Student: The target is a GNAT family acetyltransferase from Oscillospiraceae: MNSGLQIKTVHTDAELELFSPVIRRAFLTVAEEFHLTPETAPTNPAYAGVESLIAMRDRGIQLYGAWHASRPAGFVALEDAGDGLFYLERLAVLPDLRHRGYGTDLIRFAEERARQQGGRSISIGIIYENTILRSWYIQYGFQETGTKSFPHLPFTVGFLKLDLV

The starting design is a 74-residue minibinder: MIDVEIFSEYLTERQLEVLRALADSMDDDDSDGDYDAADVLDLKEAVLASGNPNLVRLFYYALRYIDGDIQAAV

A model of the two together, with the target as the first chain:
Amino acid sequence: MNSGLQIKTVHTDAELELFSPVIRRAFLTVAEEFHLTPETAPTNPAYAGVESLIAMRDRGIQLYGAWHASRPAGFVALEDAGDGLFYLERLAVLPDLRHRGYGTDLIRFAEERARQQGGRSISIGIIYENTILRSWYIQYGFQETGTKSFPHLPFTVGFLKLDLV
Amino acid sequence: MIDVEIFSEYLTERQLEVLRALADSMDDDDSDGDYDAADVLDLKEAVLASGNPNLVRLFYYALRYIDGDIQAAV
Repeated sequence: MNSGLQIKTVHTDAELELFSPVIRRAFLTVAEEFHLTPETAPTNPAYAGVESLIAMRDRGIQLYGAWHASRPAGFVALEDAGDGLFYLERLAVLPDLRHRGYGTDLIRFAEERARQQGGRSISIGIIYENTILRSWYIQYGFQETGTKSFPHLPFTVGFLKLDLV
Repeated sequence: MIDVEIFSEYLTERQLEVLRALADSMDDDDSDGDYDAADVLDLKEAVLASGNPNLVRLFYYALRYIDGDIQAAV
């Protein structure tokens, strides 16, 4: 049985307050797995407050919250970067709700939204060393486009792209 | 596209340098910027303490391409 997520645009400060903890909890498990701390990776979403979501909304980034029944359970953001390119950001599923296809549901929702807006590709950046997540994106249809190291990050960033046309 | 110099009353010169470097760095393959995670944490703390919503927005905009982990395990 598909228990179904209900995915909706979120906009108000109250809604962002509901989903900020969802993102933090989801990213904290990954941060712990890769030994990140607020000192070694201060920009990681595990350590971001609601002000980061407010900044994203105010920039015009499309924010989508997901409920499992009445529980805030997942999140995804979609940014129109111009020229048919979209960025997918903050993909999150609560740890106790993982491995039920909900991450795939969120990506499919974002992909359909990007297509409806004339999107030609969706790009993401991940911890390159997270081989399970990297394989999951490849299996969905993303292709690796490169890696980059930054002076303030303790990991390699892996870039992937999904062609929509 | 905000000129970071307009925030000079909220940030030290070093913090402005770090913010400028973050804003510039996403496509530069020789990103040998003279800053580290401690510099970015220091900047983040100053940004959040400033009470300036435009500075907060610029800081998080500057990070969009270097936020290397955008998903928790799905």

How does it sit?

Tutor: The binder's third helix lies against the target loop around Pro42, while its fourth runs past target Glu51, Arg59 and Glu79. Its tail reaches among target Phe27, Leu91 and Trp136. All structures and binding effects here are computed predictions, so experiments might show something different.

Student: Does the Ala73Tyr variant bind the target more tightly than the starting design does?

Tutor: No, about as tightly, by prediction. The ring meets target Trp136, but the backbone hydrogen bond to target Arg98 goes, so gain and loss may cancel. The starting design stays.

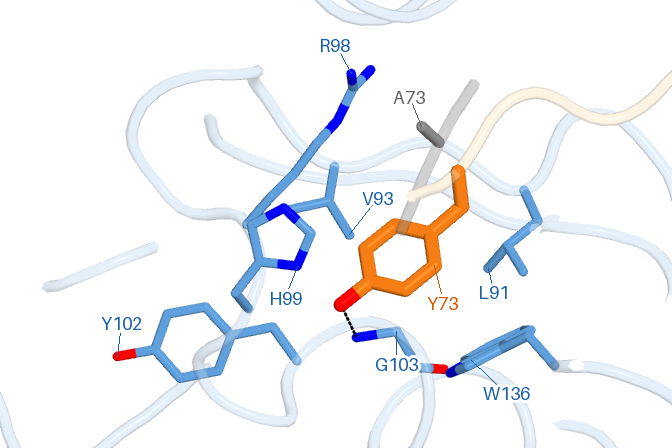
Ala73Tyr, with the old side chain gray, the new one orange, and target residues including Arg98 and Trp136 blue. Only one of the repeated predictions is pictured each time, with dashes for its possible hydrogen bonds; the description keeps to bonds found in a majority of the models.

Student: True or false: with Asp69Leu, the binder no longer binds as well as the best design so far.

Tutor: False; it is predicted to bind better, and the swap is kept. Aspartate lies against target Phe27 and Ile127. Leucine instead settles against target Ile124 and Phe159, making a backbone hydrogen bond with Gly125, and the tail's contacts rearrange. Nonpolar surroundings probably suit leucine better than a charge, which is costly to take out of water.

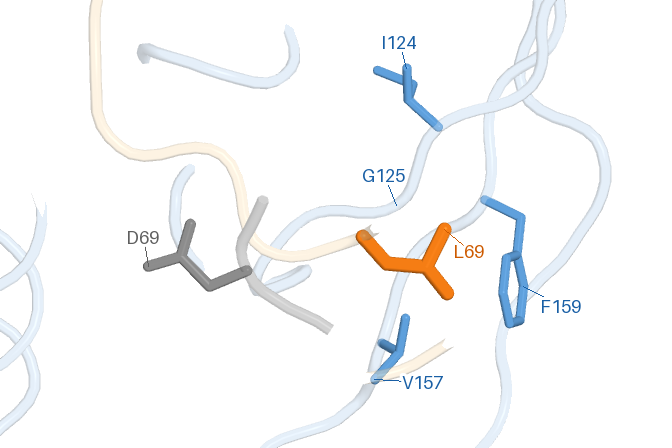
Asp69Leu near target Ile124, Gly125 and Phe159, with the old binder laid onto the new pose.

Student: Is binding preserved in the variant with Ile66Ser and Val74Arg?

Tutor: Preserved and improved, the predictions say, so both carry forward. Serine keeps isoleucine's contact with target Phe150 and trades packing against His152 and Leu153 for a hydrogen bond to His152. Arginine, like valine, touches target Trp136, but leaves Leu133 for His99 and Ile132. Either swap, or both, could be responsible.

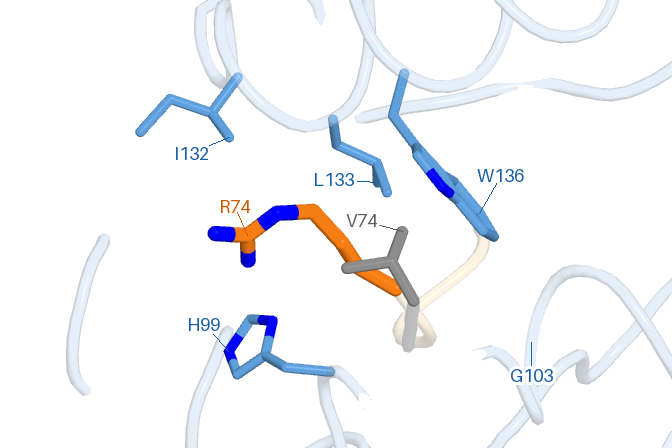
Val74Arg beside target His99, Ile132 and Trp136.

Student: Is Tyr65Phe with Ile70Leu something I'd regret ordering, binding-wise?

Tutor: No, the pair improves predicted binding and is kept. Without its hydroxyl, the ring moves from target Phe150 to Tyr87 and Phe159. Leucine retains isoleucine's contacts with target Ile126 and Phe155 and adds a backbone hydrogen bond with Arg90. The segment may fit more snugly, though this step can't divide the credit.

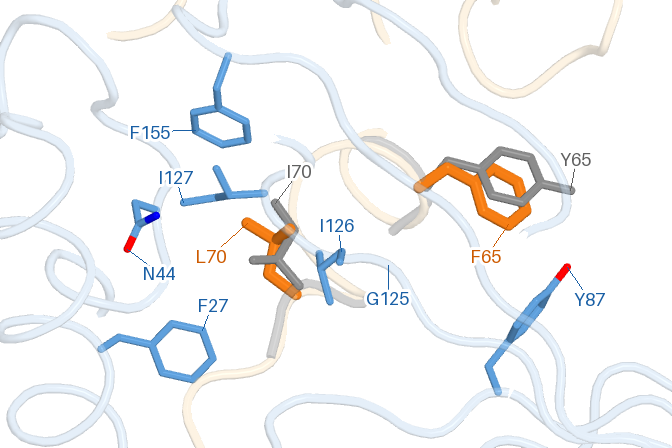
Ile70Leu and Tyr65Phe among target Tyr87, Ile126 and Phe155.

Student: Does a variant with Tyr61Ser and Leu70Ile bind less or more avidly than the best design so far?

Tutor: Less avidly, as modelled, so neither stays. Serine still touches target Arg59, with less surface to offer than tyrosine. Isoleucine shifts from target Ile126 to Phe27, and its backbone bond switches from target Arg90 to Gly125. Either change might account for the loss.

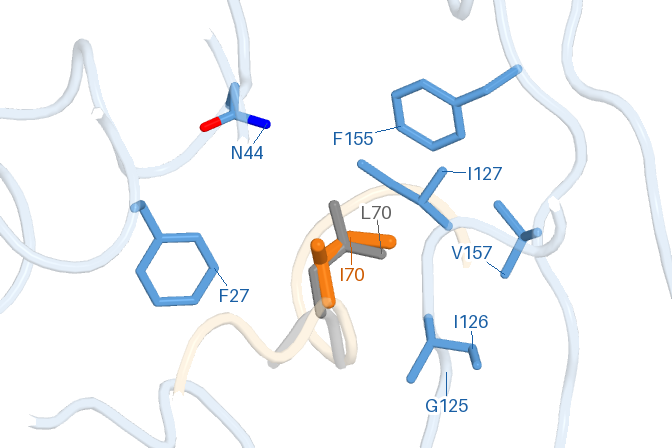
Leu70Ile near target Phe27, Gly125, Ile126 and Phe155.

Student: Do Tyr60Arg and Ala73Trp together give tighter binding?

Tutor: No, computed binding is weaker, and both are dropped. Arginine gives up tyrosine's hydrogen bond to target Glu51, gaining a salt bridge with Glu89 but approaching the like-charged Arg90. Tryptophan reaches target Leu133 and Trp136, yet loses alanine's backbone bond with Leu91. The new contacts apparently don't repay the losses.

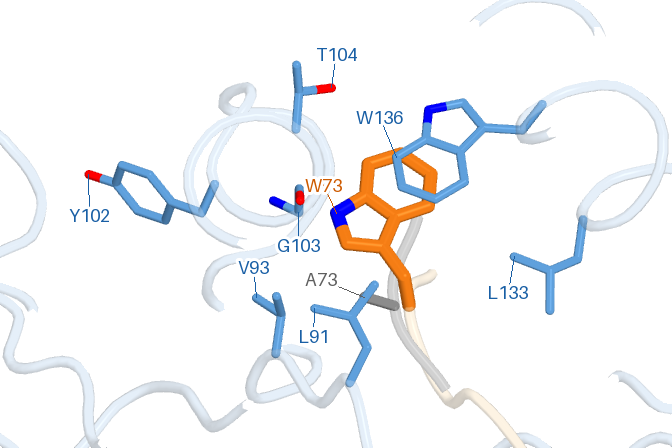
Ala73Trp among target Leu91, Val93, Leu133 and Trp136.

Student: True or false: with Arg74Met, the binder no longer binds as well.

Tutor: False; it is expected to bind about as well, and Arg74 stays. Methionine keeps the contacts with target Ile132 and Trp136, adds Leu133, and meets His99 through a backbone hydrogen bond. That suggests reach matters more here than charge.

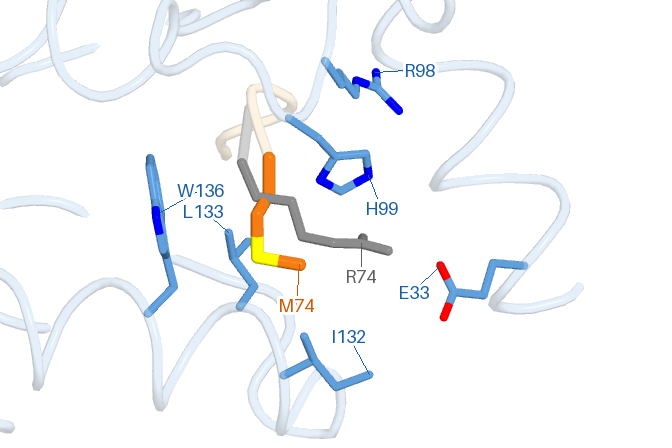
Arg74Met beside target His99, Ile132, Leu133 and Trp136.

Student: Is binding preserved in the Asp67Gly variant?

Tutor: No, predicted binding is greatly reduced, so Asp67 remains. Aspartate hydrogen-bonds to target Thr43 and His152, whereas glycine only grazes the surface. The backbone bonds from binder positions 67 and 68 to target Arg90 also vanish. Glycine probably both removes a polar anchor and loosens the helix.

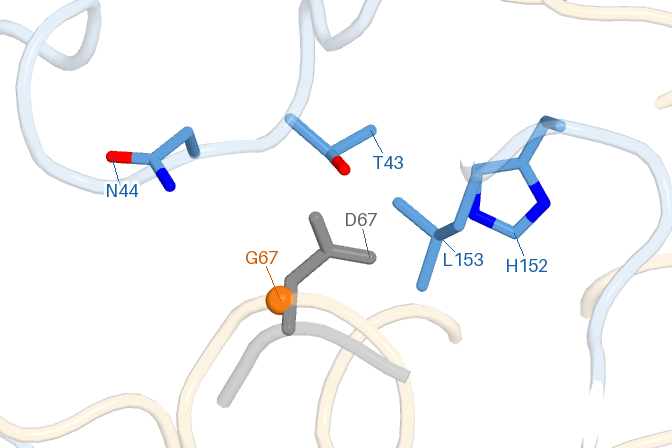
Asp67Gly near target Thr43, Asn44 and His152.

Student: Would I regret ordering Val40Leu with Phe65Ser?

Tutor: Probably; modelled binding gets worse, and the pair is set aside. Leucine keeps valine's contact with target His152 and adds Thr43. Serine only skims the area where phenylalanine rests against target Tyr87 and Phe159. Lost aromatic packing is a plausible cause, though it isn't tested alone.

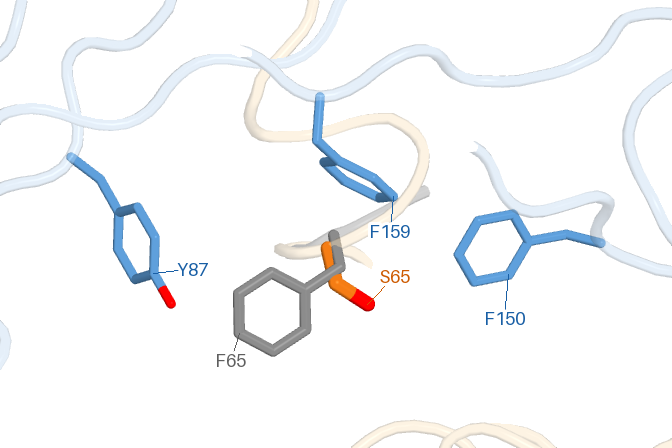
Phe65Ser beside target Tyr87, Phe150 and Phe159.

Student: Can you tell me whether Leu69Asp with Arg74Val binds less or more avidly?

Tutor: Far less avidly, by prediction, so neither reversal is kept. Aspartate abandons leucine's site at target Tyr87, Glu89, Ile124 and Phe159 for Ile127. Valine holds target Trp136 but loses His99 and Ile132. This agrees with the earlier gain from Leu69 alone, although valine may contribute.

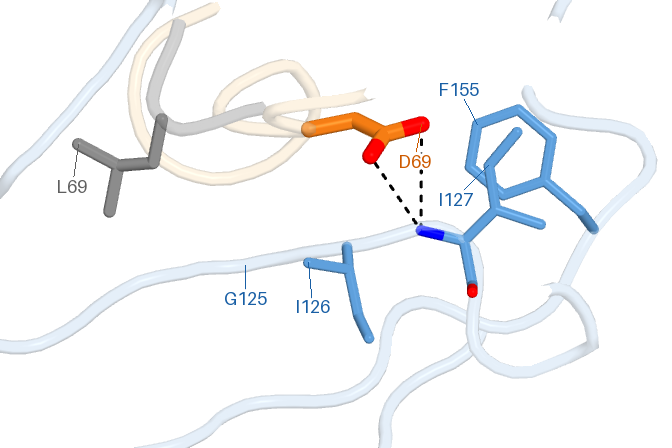
Leu69Asp near target Gly125, Ile126 and Ile127, with the old binder laid onto the new pose.

Student: Does the variant with Phe59Ser and Ala73Tyr bind more tightly than the best design so far?

Tutor: No, much less tightly in the predictions, and it is discarded. Binder Phe59 only brushes target Thr43, and serine makes no lasting contact, so any effect there may act through the binder's own fold. Tyrosine gains target Trp136 but loses alanine's backbone bond with Leu91. Binder Ala73 lacks that bond in the starting design, which could be why the same swap is tolerated there.

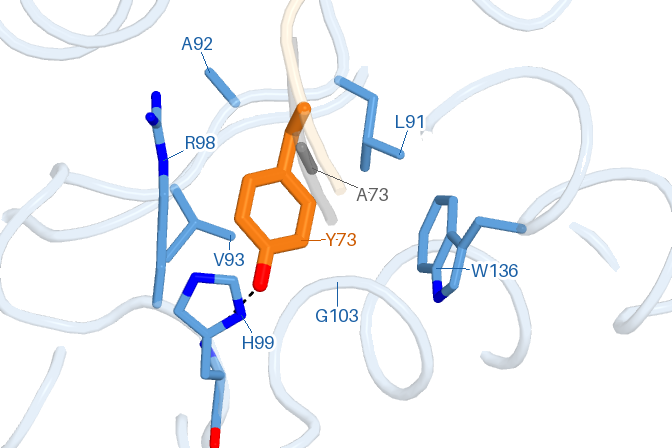
Ala73Tyr among target Leu91, Val93, Arg98 and Trp136.

Student: True or false: with Leu41Gln and Leu48Phe, the binder no longer binds as well.

Tutor: True, it is predicted to bind less well, so both leucines stay. Glutamine still touches target Pro42, and phenylalanine still touches target Glu51, which explains little. One possible clue is that binder Tyr60 loses its hydrogen bond to that glutamate.

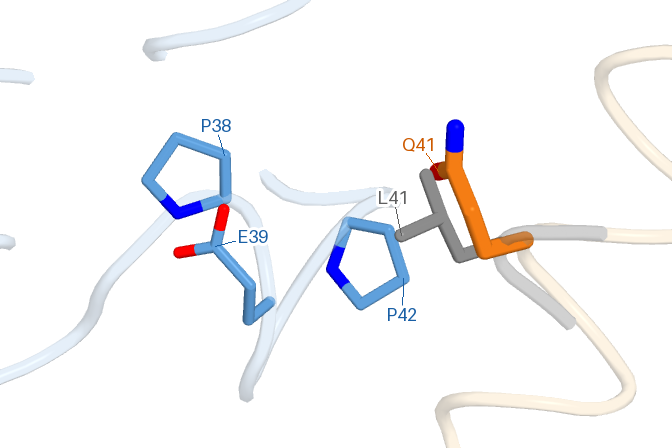
Leu41Gln beside target Pro38, Glu39 and Pro42.

Student: Is binding preserved with Ser66Met and Arg74Thr?

Tutor: No, computed binding falls sharply, and neither carries forward. Methionine adds contact with target Phe159 but forfeits serine's hydrogen bond to His152. Threonine retains target Trp136 without reaching His99 or Ile132. Both losses could matter, and this step doesn't separate them.

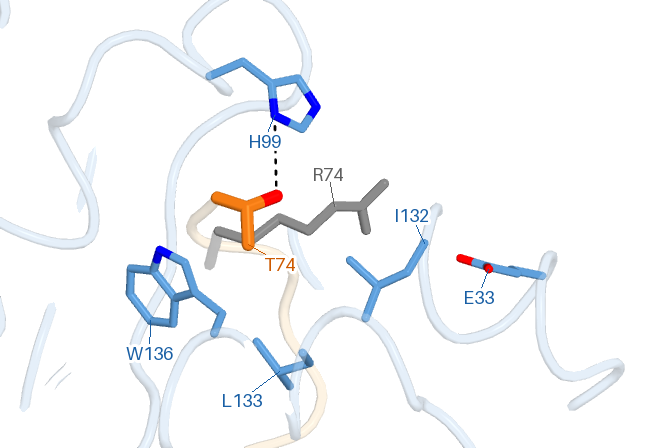
Arg74Thr near target His99, Ile132 and Trp136.

Student: Is Arg64Tyr a swap I'd regret ordering?

Tutor: Probably; predicted binding gets much worse, so Arg64 stays. Arginine forms a salt bridge with target Glu79, despite sitting near target Arg59. Tyrosine lies against target Glu79 and Tyr87 and hydrogen-bonds to Glu89, but has no charge. This acidic patch seems to want a positive partner.

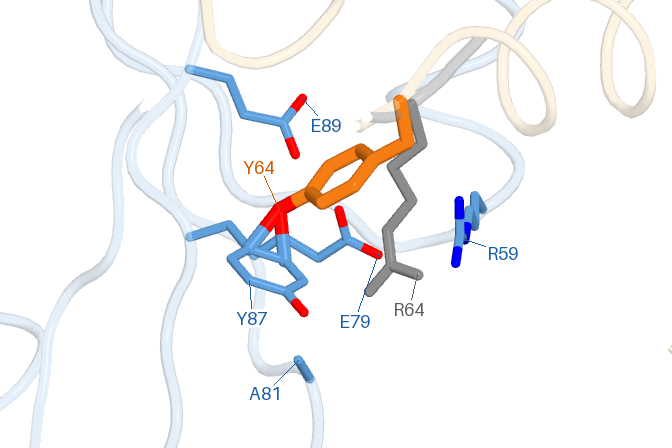
Arg64Tyr among target Arg59, Glu79, Tyr87 and Glu89.

Student: With Ser25Glu and Arg64Lys, does it bind less or more avidly?

Tutor: About equally avidly, as modelled, so the best design so far is unchanged. Lysine preserves the salt bridge with target Glu79, consistent with charge being what counts. Glutamate keeps serine's contacts and adds a salt bridge to target Lys148, without a net gain for the pair.

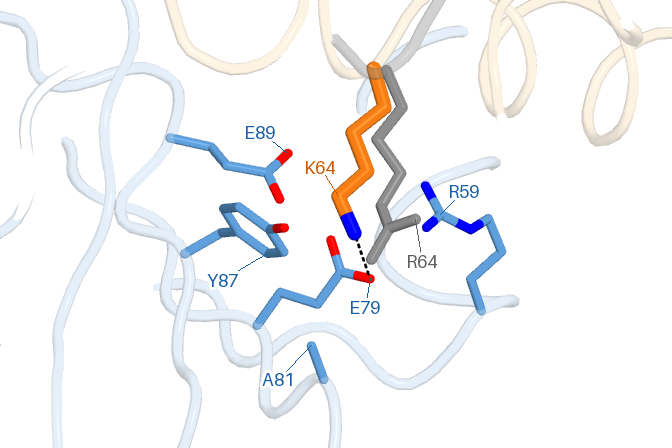
Arg64Lys near target Arg59, Glu79 and Tyr87.

Student: Does the Lys44Arg variant bind more tightly?

Tutor: No, it is expected to bind less tightly, and Lys44 remains. Lysine hydrogen-bonds to the target backbone at Pro42 and Tyr47, while arginine keeps only the Pro42 bond. Binder Asp67 and Gly68 also lose their backbone bonds to target Arg90. Arginine's broad, flat tip probably fits less well, despite the same charge.

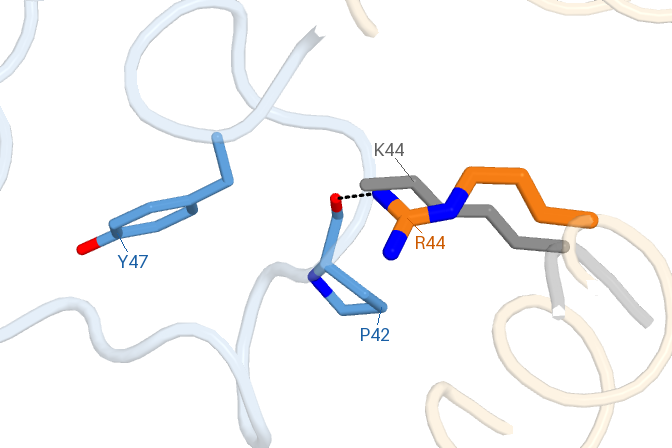
Lys44Arg beside target Pro42 and Tyr47.

Student: True or false: with Ala72Leu, the binder no longer binds as well.

Tutor: True, predicted binding weakens, so Ala72 stays. Leucine adds target Val30 to alanine's contacts with Ala26 and Phe27, but loses the backbone bond to Arg98. Next door, binder Ala73 comes away from target Ala92 and Val93. The extra bulk may push the tail out of place.

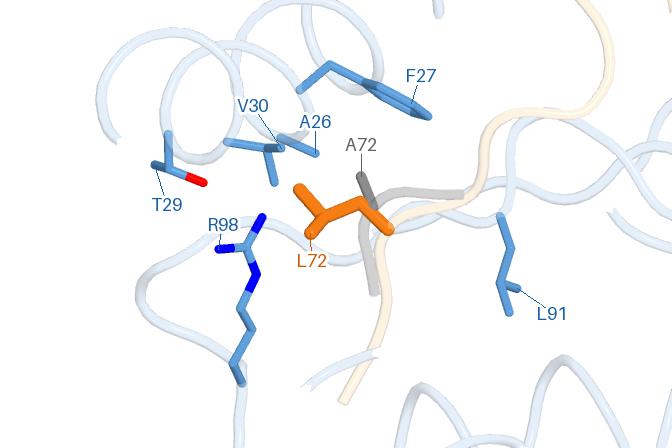
Ala72Leu among target Ala26, Phe27, Val30 and Arg98.

Student: Is binding preserved with Tyr61His and Leu69Glu?

Tutor: No, it is greatly reduced in the predictions, and both are dropped. Histidine keeps tyrosine's contact with target Arg59 and adds a hydrogen bond. Glutamate retains the backbone bond with target Gly125, but loses leucine's packing against Tyr87, Ile124 and Phe159 and sits beside the negative Glu89. That mismatch echoes aspartate's poor showing here, though histidine may share the blame.

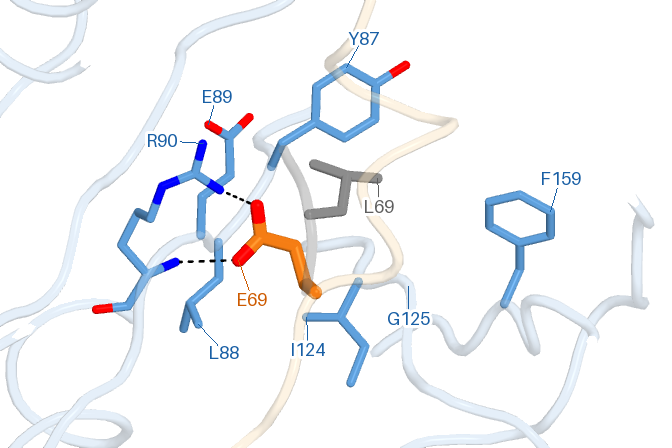
Leu69Glu among target Tyr87, Glu89, Ile124 and Phe159.

Student: Which design comes out best overall?

Tutor: The one carrying Tyr65Phe, Ile66Ser, Asp69Leu, Ile70Leu and Val74Arg, which is predicted to bind far better than the start, with a confidently modelled interface. Its sequence is: MIDVEIFSEYLTERQLEVLRALADSMDDDDSDGDYDAADVLDLKEAVLASGNPNLVRLFYYALRFSDGLLQAAR

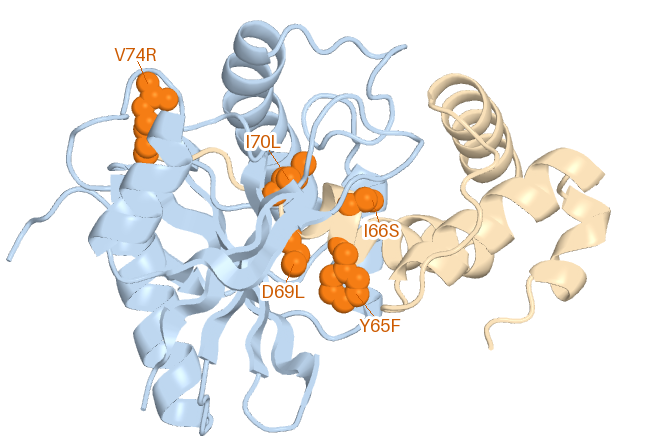
The final complex, with the target pale blue, the binder pale orange, and side chains that differ from the start as orange spheres.

Student: So what does this target want from a binder?

Tutor: The predictions favor a closely fitted fourth helix and tail. The clearest evidence comes from single swaps. Binder position 69 suits a nonpolar leucine against target Ile124 and Phe159, and position 67 an aspartate bonding to target Thr43 and His152. Position 64 favors a positive charge facing target Glu79, and position 44 a lysine reaching the target backbone. Position 72 prefers a small alanine, while 74 accepts a long arginine or methionine along target Ile132 and Trp136.

Paired swaps suggest, less firmly, keeping binder Phe65 and Leu70 for nonpolar packing, Tyr60 and Ser66 for their hydrogen bonds, and Ala73 for its backbone pairing with target Leu91.

In the binder, the predictions argue against an acid at 69, glycine at 67, tyrosine at 64, arginine at 44, and added bulk in the tail that gains contact at the expense of backbone hydrogen bonds.